# Substitutions in a minibinder against YuzD

The starting design is a helical minibinder of 79 residues, modeled against the disulfide oxidoreductase YuzD from Bacillales.

Target sequence: MKQKASLLVIGRHAPCPSCVSSPSSVETHEWLNAAISRKFPDQPFESQYIDVDNQMELEEDIQAYVQAVLNDDYFYPLVVLNNTIVAEGVPRLKPIIKAFEDIGYVPQTDLRS

Starting binder sequence: SMILKEIMKLKDELVKEVSKKDMSDIEKEMFVRSEVLDAFEDKKNAYPELEEQLKKDKEVVMEKLNKLYAEVAAKKANQ

This is the structural model for those sequences.
Amino acid sequence: MKQKASLLVIGRHAPCPSCVSSPSSVETHEWLNAAISRKFPDQPFESQYIDVDNQMELEEDIQAYVQAVLNDDYFYPLVVLNNTIVAEGVPRLKPIIKAFEDIGYVPQTDLRS
Amino acid sequence: SMILKEIMKLKDELVKEVSKKDMSDIEKEMFVRSEVLDAFEDKKNAYPELEEQLKKDKEVVMEKLNKLYAEVAAKKANQ
């Protein structure tokens, strides 16, 4: 049984004063889209980026994640898959791929030729 | 430490490996960061008694990556 994946990345556009070289929340979202698509070819998923400083009319559960980031309860970007937090800050890809597998996505195996 | 040296070598190999791939600059950077973080997590699981040393070693390696990618960004800003 396969669930439709809905990836949510909640971040902040403002630069980190002490981390100028660190990837932005937006860049992290773009990377996750590319990396996940590469791992699960031809298996579309929904993907949304929310900027905590520039947002309007959010659903209640999304607003709760936004508020948690604003309250410093999590490092941003906060990565949520189907209402389950799967990463915060600089994400590791392996746990996210595992979470996609757990809801029914089938990963491409590394080349064995 | 031996673990720091091992993961520093891994970082250098990863940087070289991704340079050959058809990936955007940000994809290459994030892949390297993700793989290095995974390597430290594996060491923490294998050697939980070394957690504090591993935190220090991780900071060193990630700061090296921060400097590397800051130089890349500075070059692009000058183009």
């Amino acid at each position: 049984m396969k669930q439709k994946a809905s990836l949510l990345v909640i971040g902040r556009h403002a630069p980190c004063p002490s981390c100028v070289s660190s990837p932005s929340s937006v860049e992290t979202h773009e990377w996750l889209n590319a990396a996940i698509s590469r791992k699960f070819p031809d298996q579309p998923f929904e993907s949304q980026y929310i900027d905590v400083d520039n947002q309007m009319e959010l659903e209640e559960d999304i607003q709760a994640y936004v508020q948690a980031v604003l309250n410093d309860d999590y490092f941003y970007p906060l990565v949520v898959l189907n209402n389950t937090i799967v990463a915060e800050g600089v994400p590791r890809l392996k746990p996210i791929i595992k979470a996609f597998e757990d809801i029914g996505y089938v990963p491409q195996t590394d080349l064995r030729s | 430490s031996m673990i720091l040296k091992e993961i520093m070598k891994l970082k250098d190999e990863l940087v070289k490996e991704v340079s050959k791939k058809d990936m955007s600059d940000i994809e290459k950077e994030m892949f390297v960061r993700s793989e290095v973080l995974d390597a430290f997590e594996d060491k923490k699981n294998a050697y939980p008694e070394l957690e504090e040393q591993l935190k220090k070693d991780k900071e060193v390696v990630m700061e090296k990556l921060n400097k590397l990618y800051a130089e890349v960004a500075a070059k692009k800003a000058n183009q």

Helix 2 of the binder supplies most of the interface. At one end, binder I26, E29, M30 and R33 gather around target P23, while binder E27 forms a salt bridge with target R38. In the middle, binder M30 and S34 rest against target W31, and S34 hydrogen-bonds to the backbone of target L93. Farther along, binder L37, D38 and E41 meet target R92, with D38 making a salt bridge. From helix 3, binder N66 touches target S21.

All structures and binding effects described here are computed predictions rather than measurements. Every substitution is in the binder, and each variant is built on and compared with the running best, initially the starting design.

## I26W/R33F

When I26W/R33F is modeled, the complex is greatly destabilized. Both original side chains lie against target P23, and I26 also touches target E27. Two bulky rings may crowd this patch, but the variant has no reliable pose to inspect.

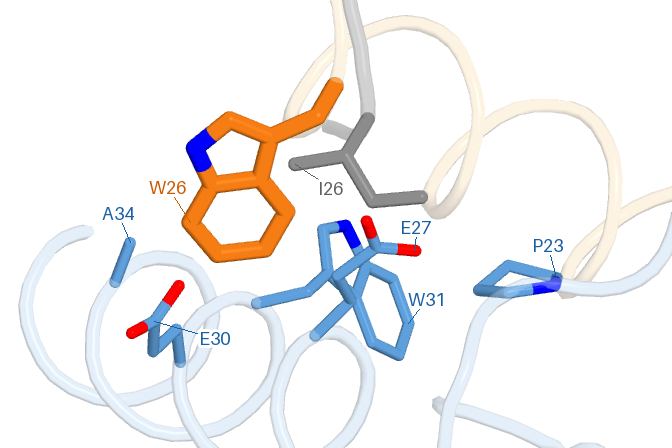
I26W near target P23, E27 and W31, with the old side chain gray, the new one orange and target residues blue. Only one of the repeated predictions is pictured each time, with dashes for its possible hydrogen bonds; the description keeps to bonds found in a majority of the models.

## M30Y/S34W

For M30Y/S34W, predicted affinity falls sharply. Binder M30 fits among target P23, T28 and W31, while S34 bonds to the target backbone. Aromatic replacements demand more room and remove the serine hydroxyl, which may be why no convincing placement emerges.

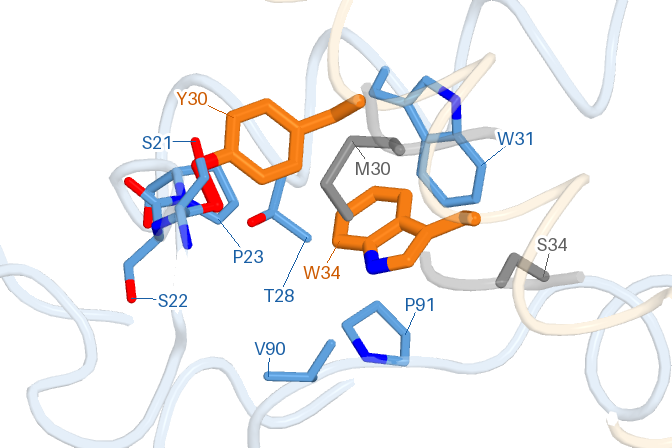
M30Y/S34W near target P23, T28, W31 and V90.

## E29A/A70P

E29A/A70P probably impairs binding severely. Alanine shortens a side chain that touches target P23, and proline enters helix 3 where it grazes target S21. Proline lacks the amide hydrogen that a helix needs, so distortion is plausible, though the pose is too uncertain to tell.

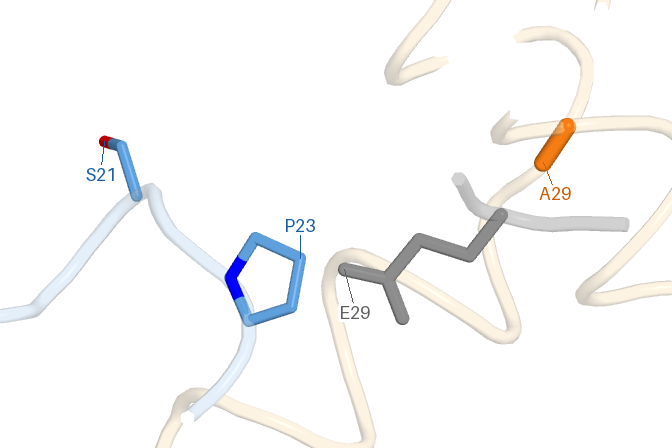
E29A beside target S21 and P23.

## M23L/M30Q

M23L/M30Q yields a binder predicted to grip the target less firmly than the running best. Leucine puts a branched side chain in a loop that brushes target R38, and glutamine adds polarity beside target P23 and W31. With no dependable pose, their effects cannot be separated.

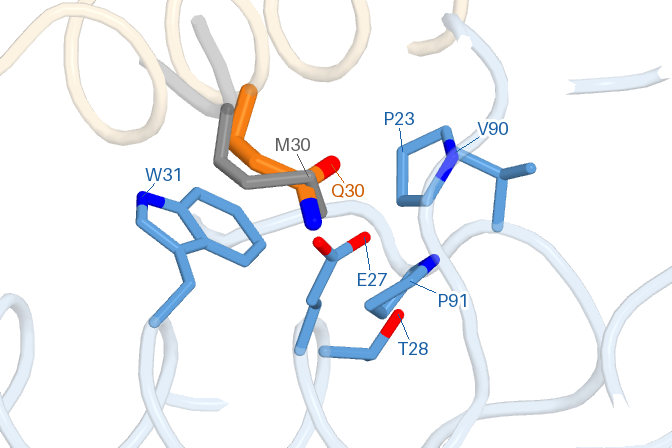
M30Q among target P23, T28 and W31.

## S34M/L37E

Given S34M/L37E, the model expects greatly diminished binding. Methionine cannot reproduce the serine's hydrogen bond to target L93, and glutamate puts a charge where leucine meets target V90 and R92. Either could contribute, and the binder's placement is unresolved.

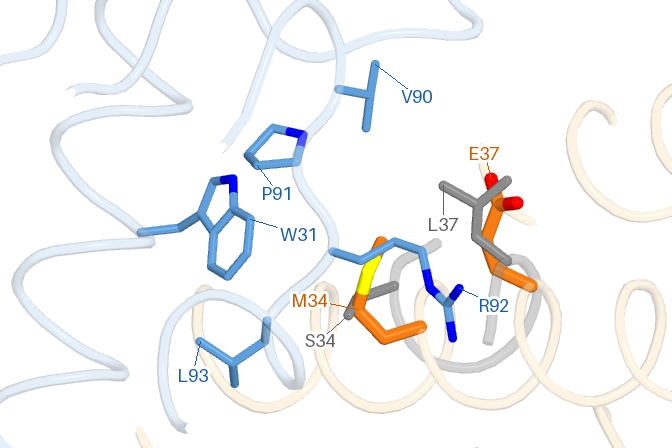
S34M/L37E near target W31, V90, R92 and L93.

## I26L/F31V

When I26L/F31V is modeled, the complex is greatly stabilized, and this variant becomes the running best. Binder L26 keeps the contact with target E27 but leaves P23, while V31, like the phenylalanine before it, only skims target W31. Elsewhere, binder M23 settles against target R38 and binder Y69 against target S21 and S22, as binder E29 eases away from P23. These changes suggest better seating overall, though neither substitution can be credited alone.

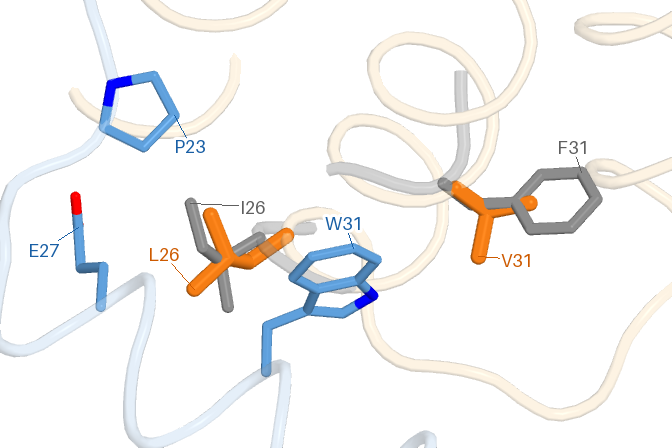
I26L/F31V with target P23, E27 and W31.

## M23Q/E29L

Predicted affinity drops with M23Q/E29L. Binder Q23 only grazes target R38, where methionine lay against it, and L29 loses even the faint contact with target P23. Binder L26 also parts from target E27. The looser packing at this end may account for the decline.

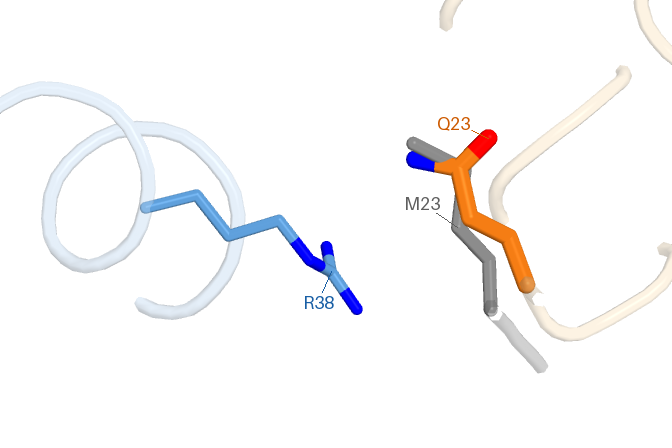
M23Q beside target R38.

## L26F/S34T

L26F/S34T probably weakens binding a great deal. Phenylalanine brings a ring to the contact with target E27. Threonine keeps a hydroxyl near target L93 but adds a branch that helices tolerate less well. Crowding at either site is possible, but no trustworthy pose confirms it.

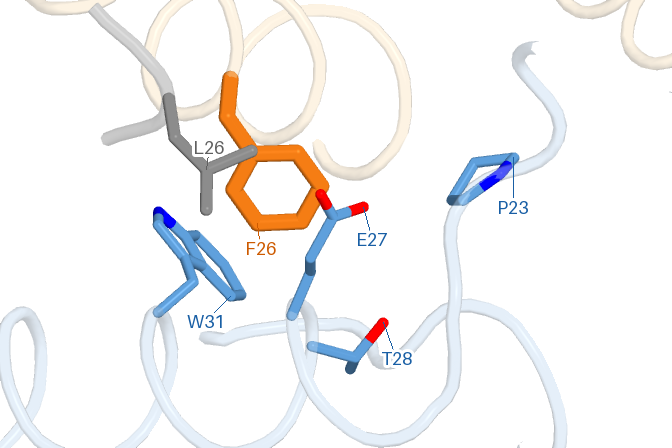
L26F near target P23, E27, T28 and W31.

## M30Q/L37S

M30Q/L37S yields a binder expected to hold the target more firmly, and it becomes the running best. Binder Q30 keeps methionine's contacts with target P23 and W31, while the smaller S37 retains target R92 but gives up V90.

The pose shifts. Binder L26 reaches target W31 as binder E27 and S34 leave it, and binder R33 leaves target P23. Binder E27 and D38 gain hydrogen bonds to the backbone of target A35 and K94, respectively, which may outweigh the lost packing. M30Q fared worse alongside M23L in an earlier background, a reminder that a pair's outcome says little about either member.

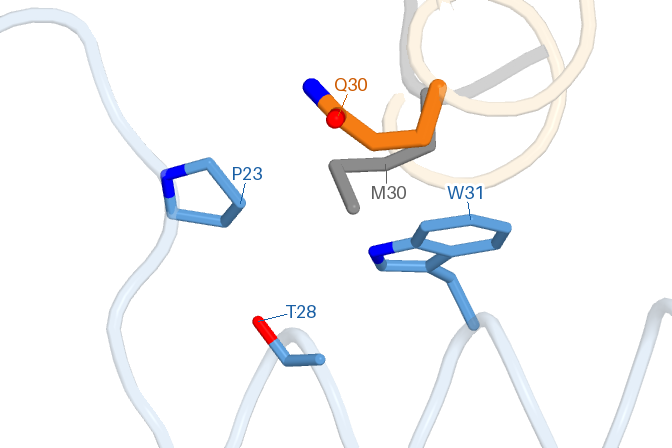
M30Q with target P23, T28 and W31.

## M23L/D42V

Given M23L/D42V, the model expects much poorer binding. In the running best, binder M23 rests on target R38 and binder D42 forms a salt bridge with target K94. Valine cannot make that bridge, and leucine may fit the loop less well. The resulting pose is uncertain.

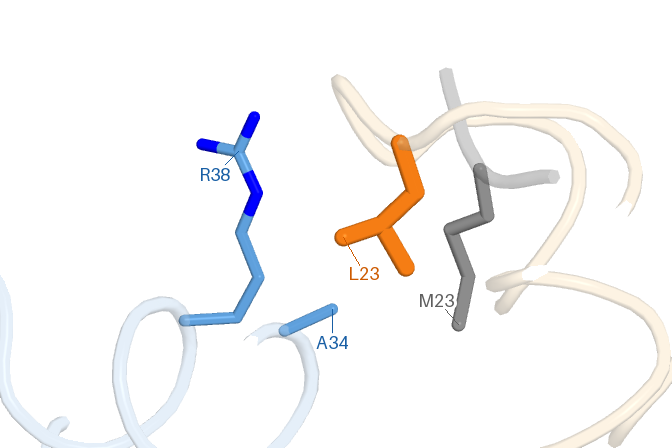
M23L near target A34 and R38.

## L14F/N45D

When L14F/N45D is modeled, the complex is stabilized, so both substitutions are carried forward. Position 14 in helix 1 and position 45 in helix 2 make no lasting contact with the target before or after. The contacts do not explain this gain.

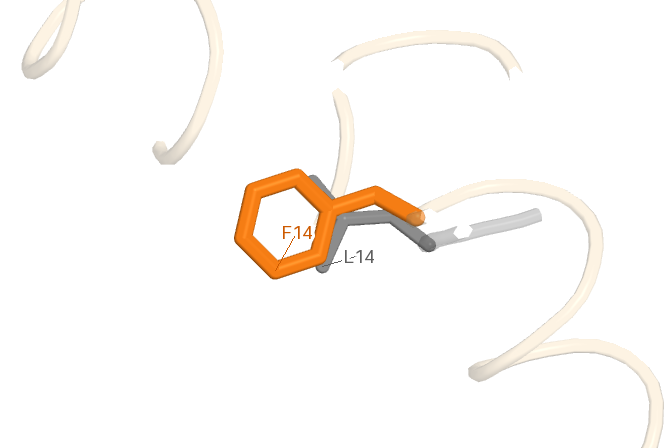
L14F, with no target residue close enough to be drawn.

## E41Y/D42S

With E41Y/D42S, predicted affinity goes down. Binder Y41 still lies against target R92, but S42 loses the salt bridge to target K94. Removing acidic groups beside these basic residues plausibly costs electrostatic attraction.

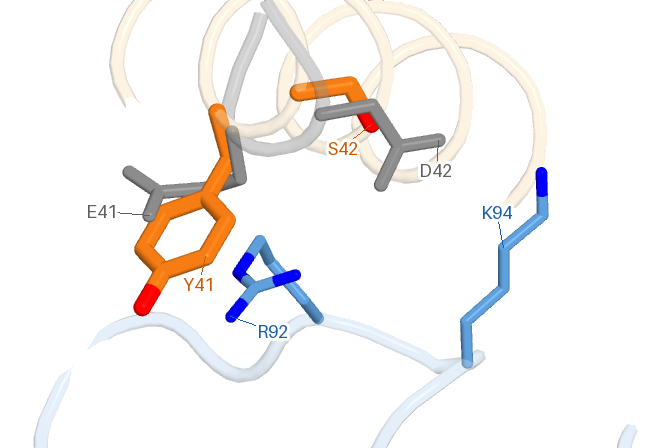
E41Y/D42S beside target R92 and K94.

## L26H/S34A

L26H/S34A probably impairs binding heavily. Histidine places a polar ring where leucine meets target E27 and W31, and alanine removes the hydroxyl that bonds to target L93. Both losses could matter, although no reliable pose is found.

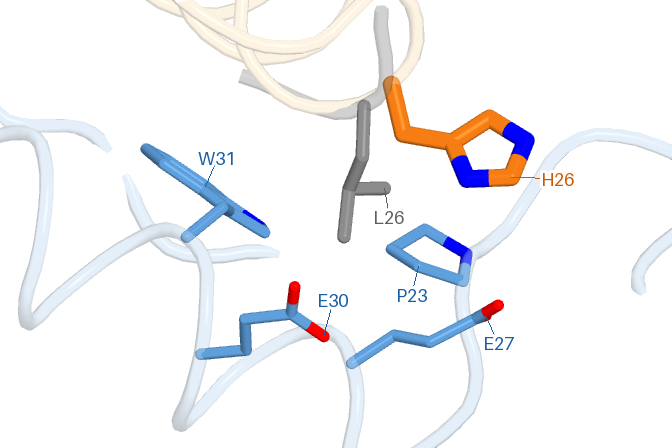
L26H, laid onto the earlier design's pose, near target P23, E27 and W31.

## E27Q/E41F

E27Q/E41F yields a binder predicted to grip far less firmly. Binder E27 touches target A34, bonds to the backbone of A35 and pairs with R38. Glutamine can still hydrogen-bond but has no charge, and phenylalanine removes another acid beside target R92. Lost charge pairing may underlie the unresolved pose.

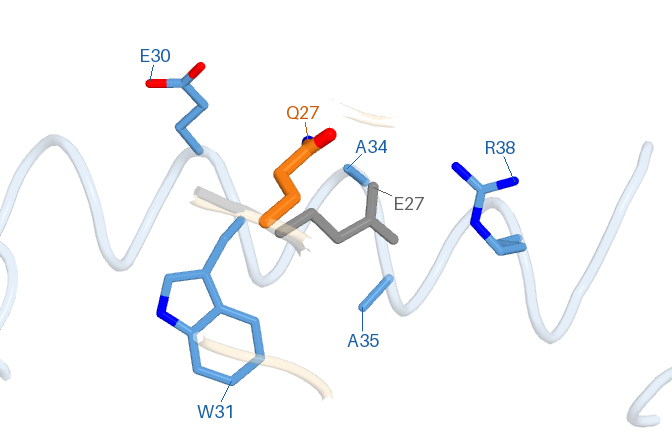
E27Q, laid onto the earlier design's pose, near target W31, A34, A35 and R38.

## K21L/E41M

Given K21L/E41M, the model expects sharply reduced binding, with no dependable pose. Binder K21 sits in a loop near the like charge of target R112, so leucine should relieve some repulsion. Methionine, however, removes the acid beside target R92, which may cost more than is gained.

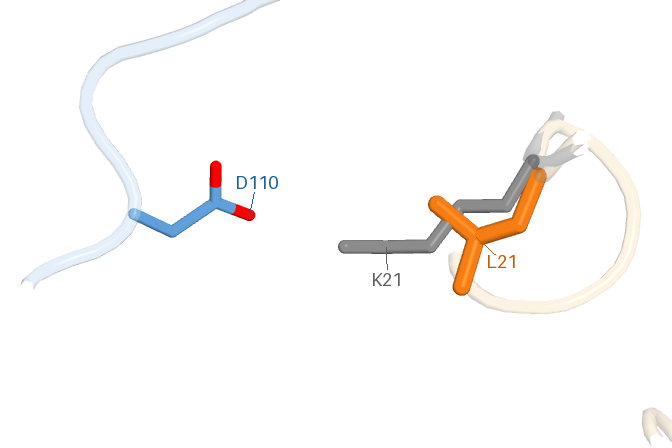
K21L, laid onto the earlier design's pose, near target D110.

## S37L/D38E

When S37L/D38E is modeled, the complex is destabilized. Binder L37 still touches target R92. Binder E38 keeps the salt bridge to R92 but loses aspartate's packing against it and the hydrogen bond to the backbone of target K94. The bond from binder E27 to target A35 and the bridge from binder D42 to K94 also disappear. The larger side chains may hold helix 2 out of position.

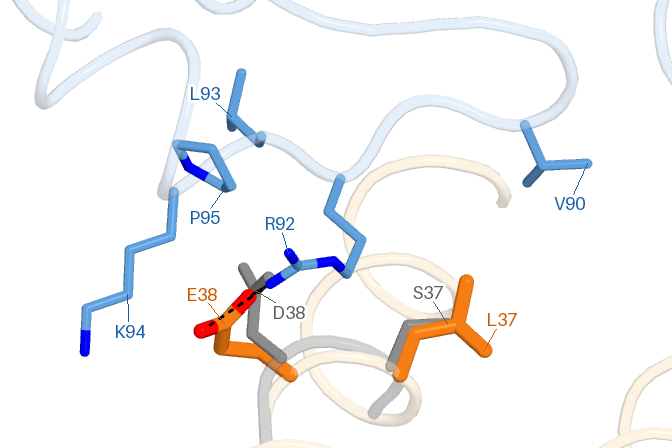
S37L/D38E with target V90, R92, L93 and K94.

## L26E/D42E

Predicted affinity falls steeply with L26E/D42E. Binder E26 would put a negative charge against target E27 and W31, while E42 keeps its charge but lengthens the partner of target K94. Repulsion at position 26 is a reasonable suspect, though the pose is too uncertain to check.

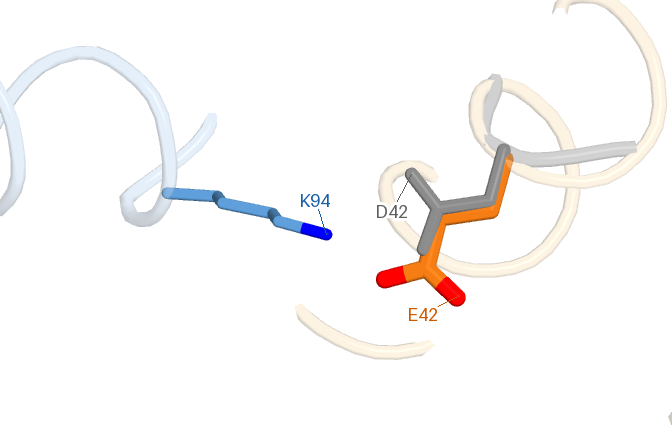
D42E, laid onto the earlier design's pose, beside target K94.

## The final design

The best design overall carries L14F/I26L/M30Q/F31V/L37S/N45D. It is predicted to bind far better than the start, and its interface is modeled with confidence.

Final binder sequence: SMILKEIMKLKDEFVKEVSKKDMSDLEKEQVVRSEVSDAFEDKKDAYPELEEQLKKDKEVVMEKLNKLYAEVAAKKANQ

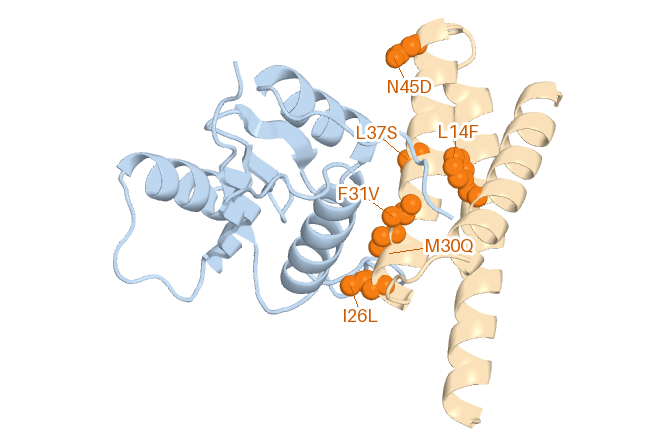
The final complex, with the target pale blue, the binder pale orange and the side chains that differ from the start as orange spheres.

## What this target wants from a binder

The predictions favor a helix that presents acids to the target's basic residues: binder E27 to target R38, D38 and E41 to R92, and D42 to K94. Binder E27, S34 and D38 also bond to the target backbone at A35, L93 and K94, so reach appears to matter as well as charge.

Around target W31 and P23, they favor moderately sized side chains, with leucine at binder position 26 and glutamine at 30. Small serines suit positions 34 and 37 in the final pose, and a loop methionine at 23 lies against target R38.

The predictions argue against rings or an acid at binder position 26, replacing S34, lengthening D38, removing the interface acids, and proline in helix 3. Because every variant changes a pair of residues, these preferences remain inferences about the individual positions.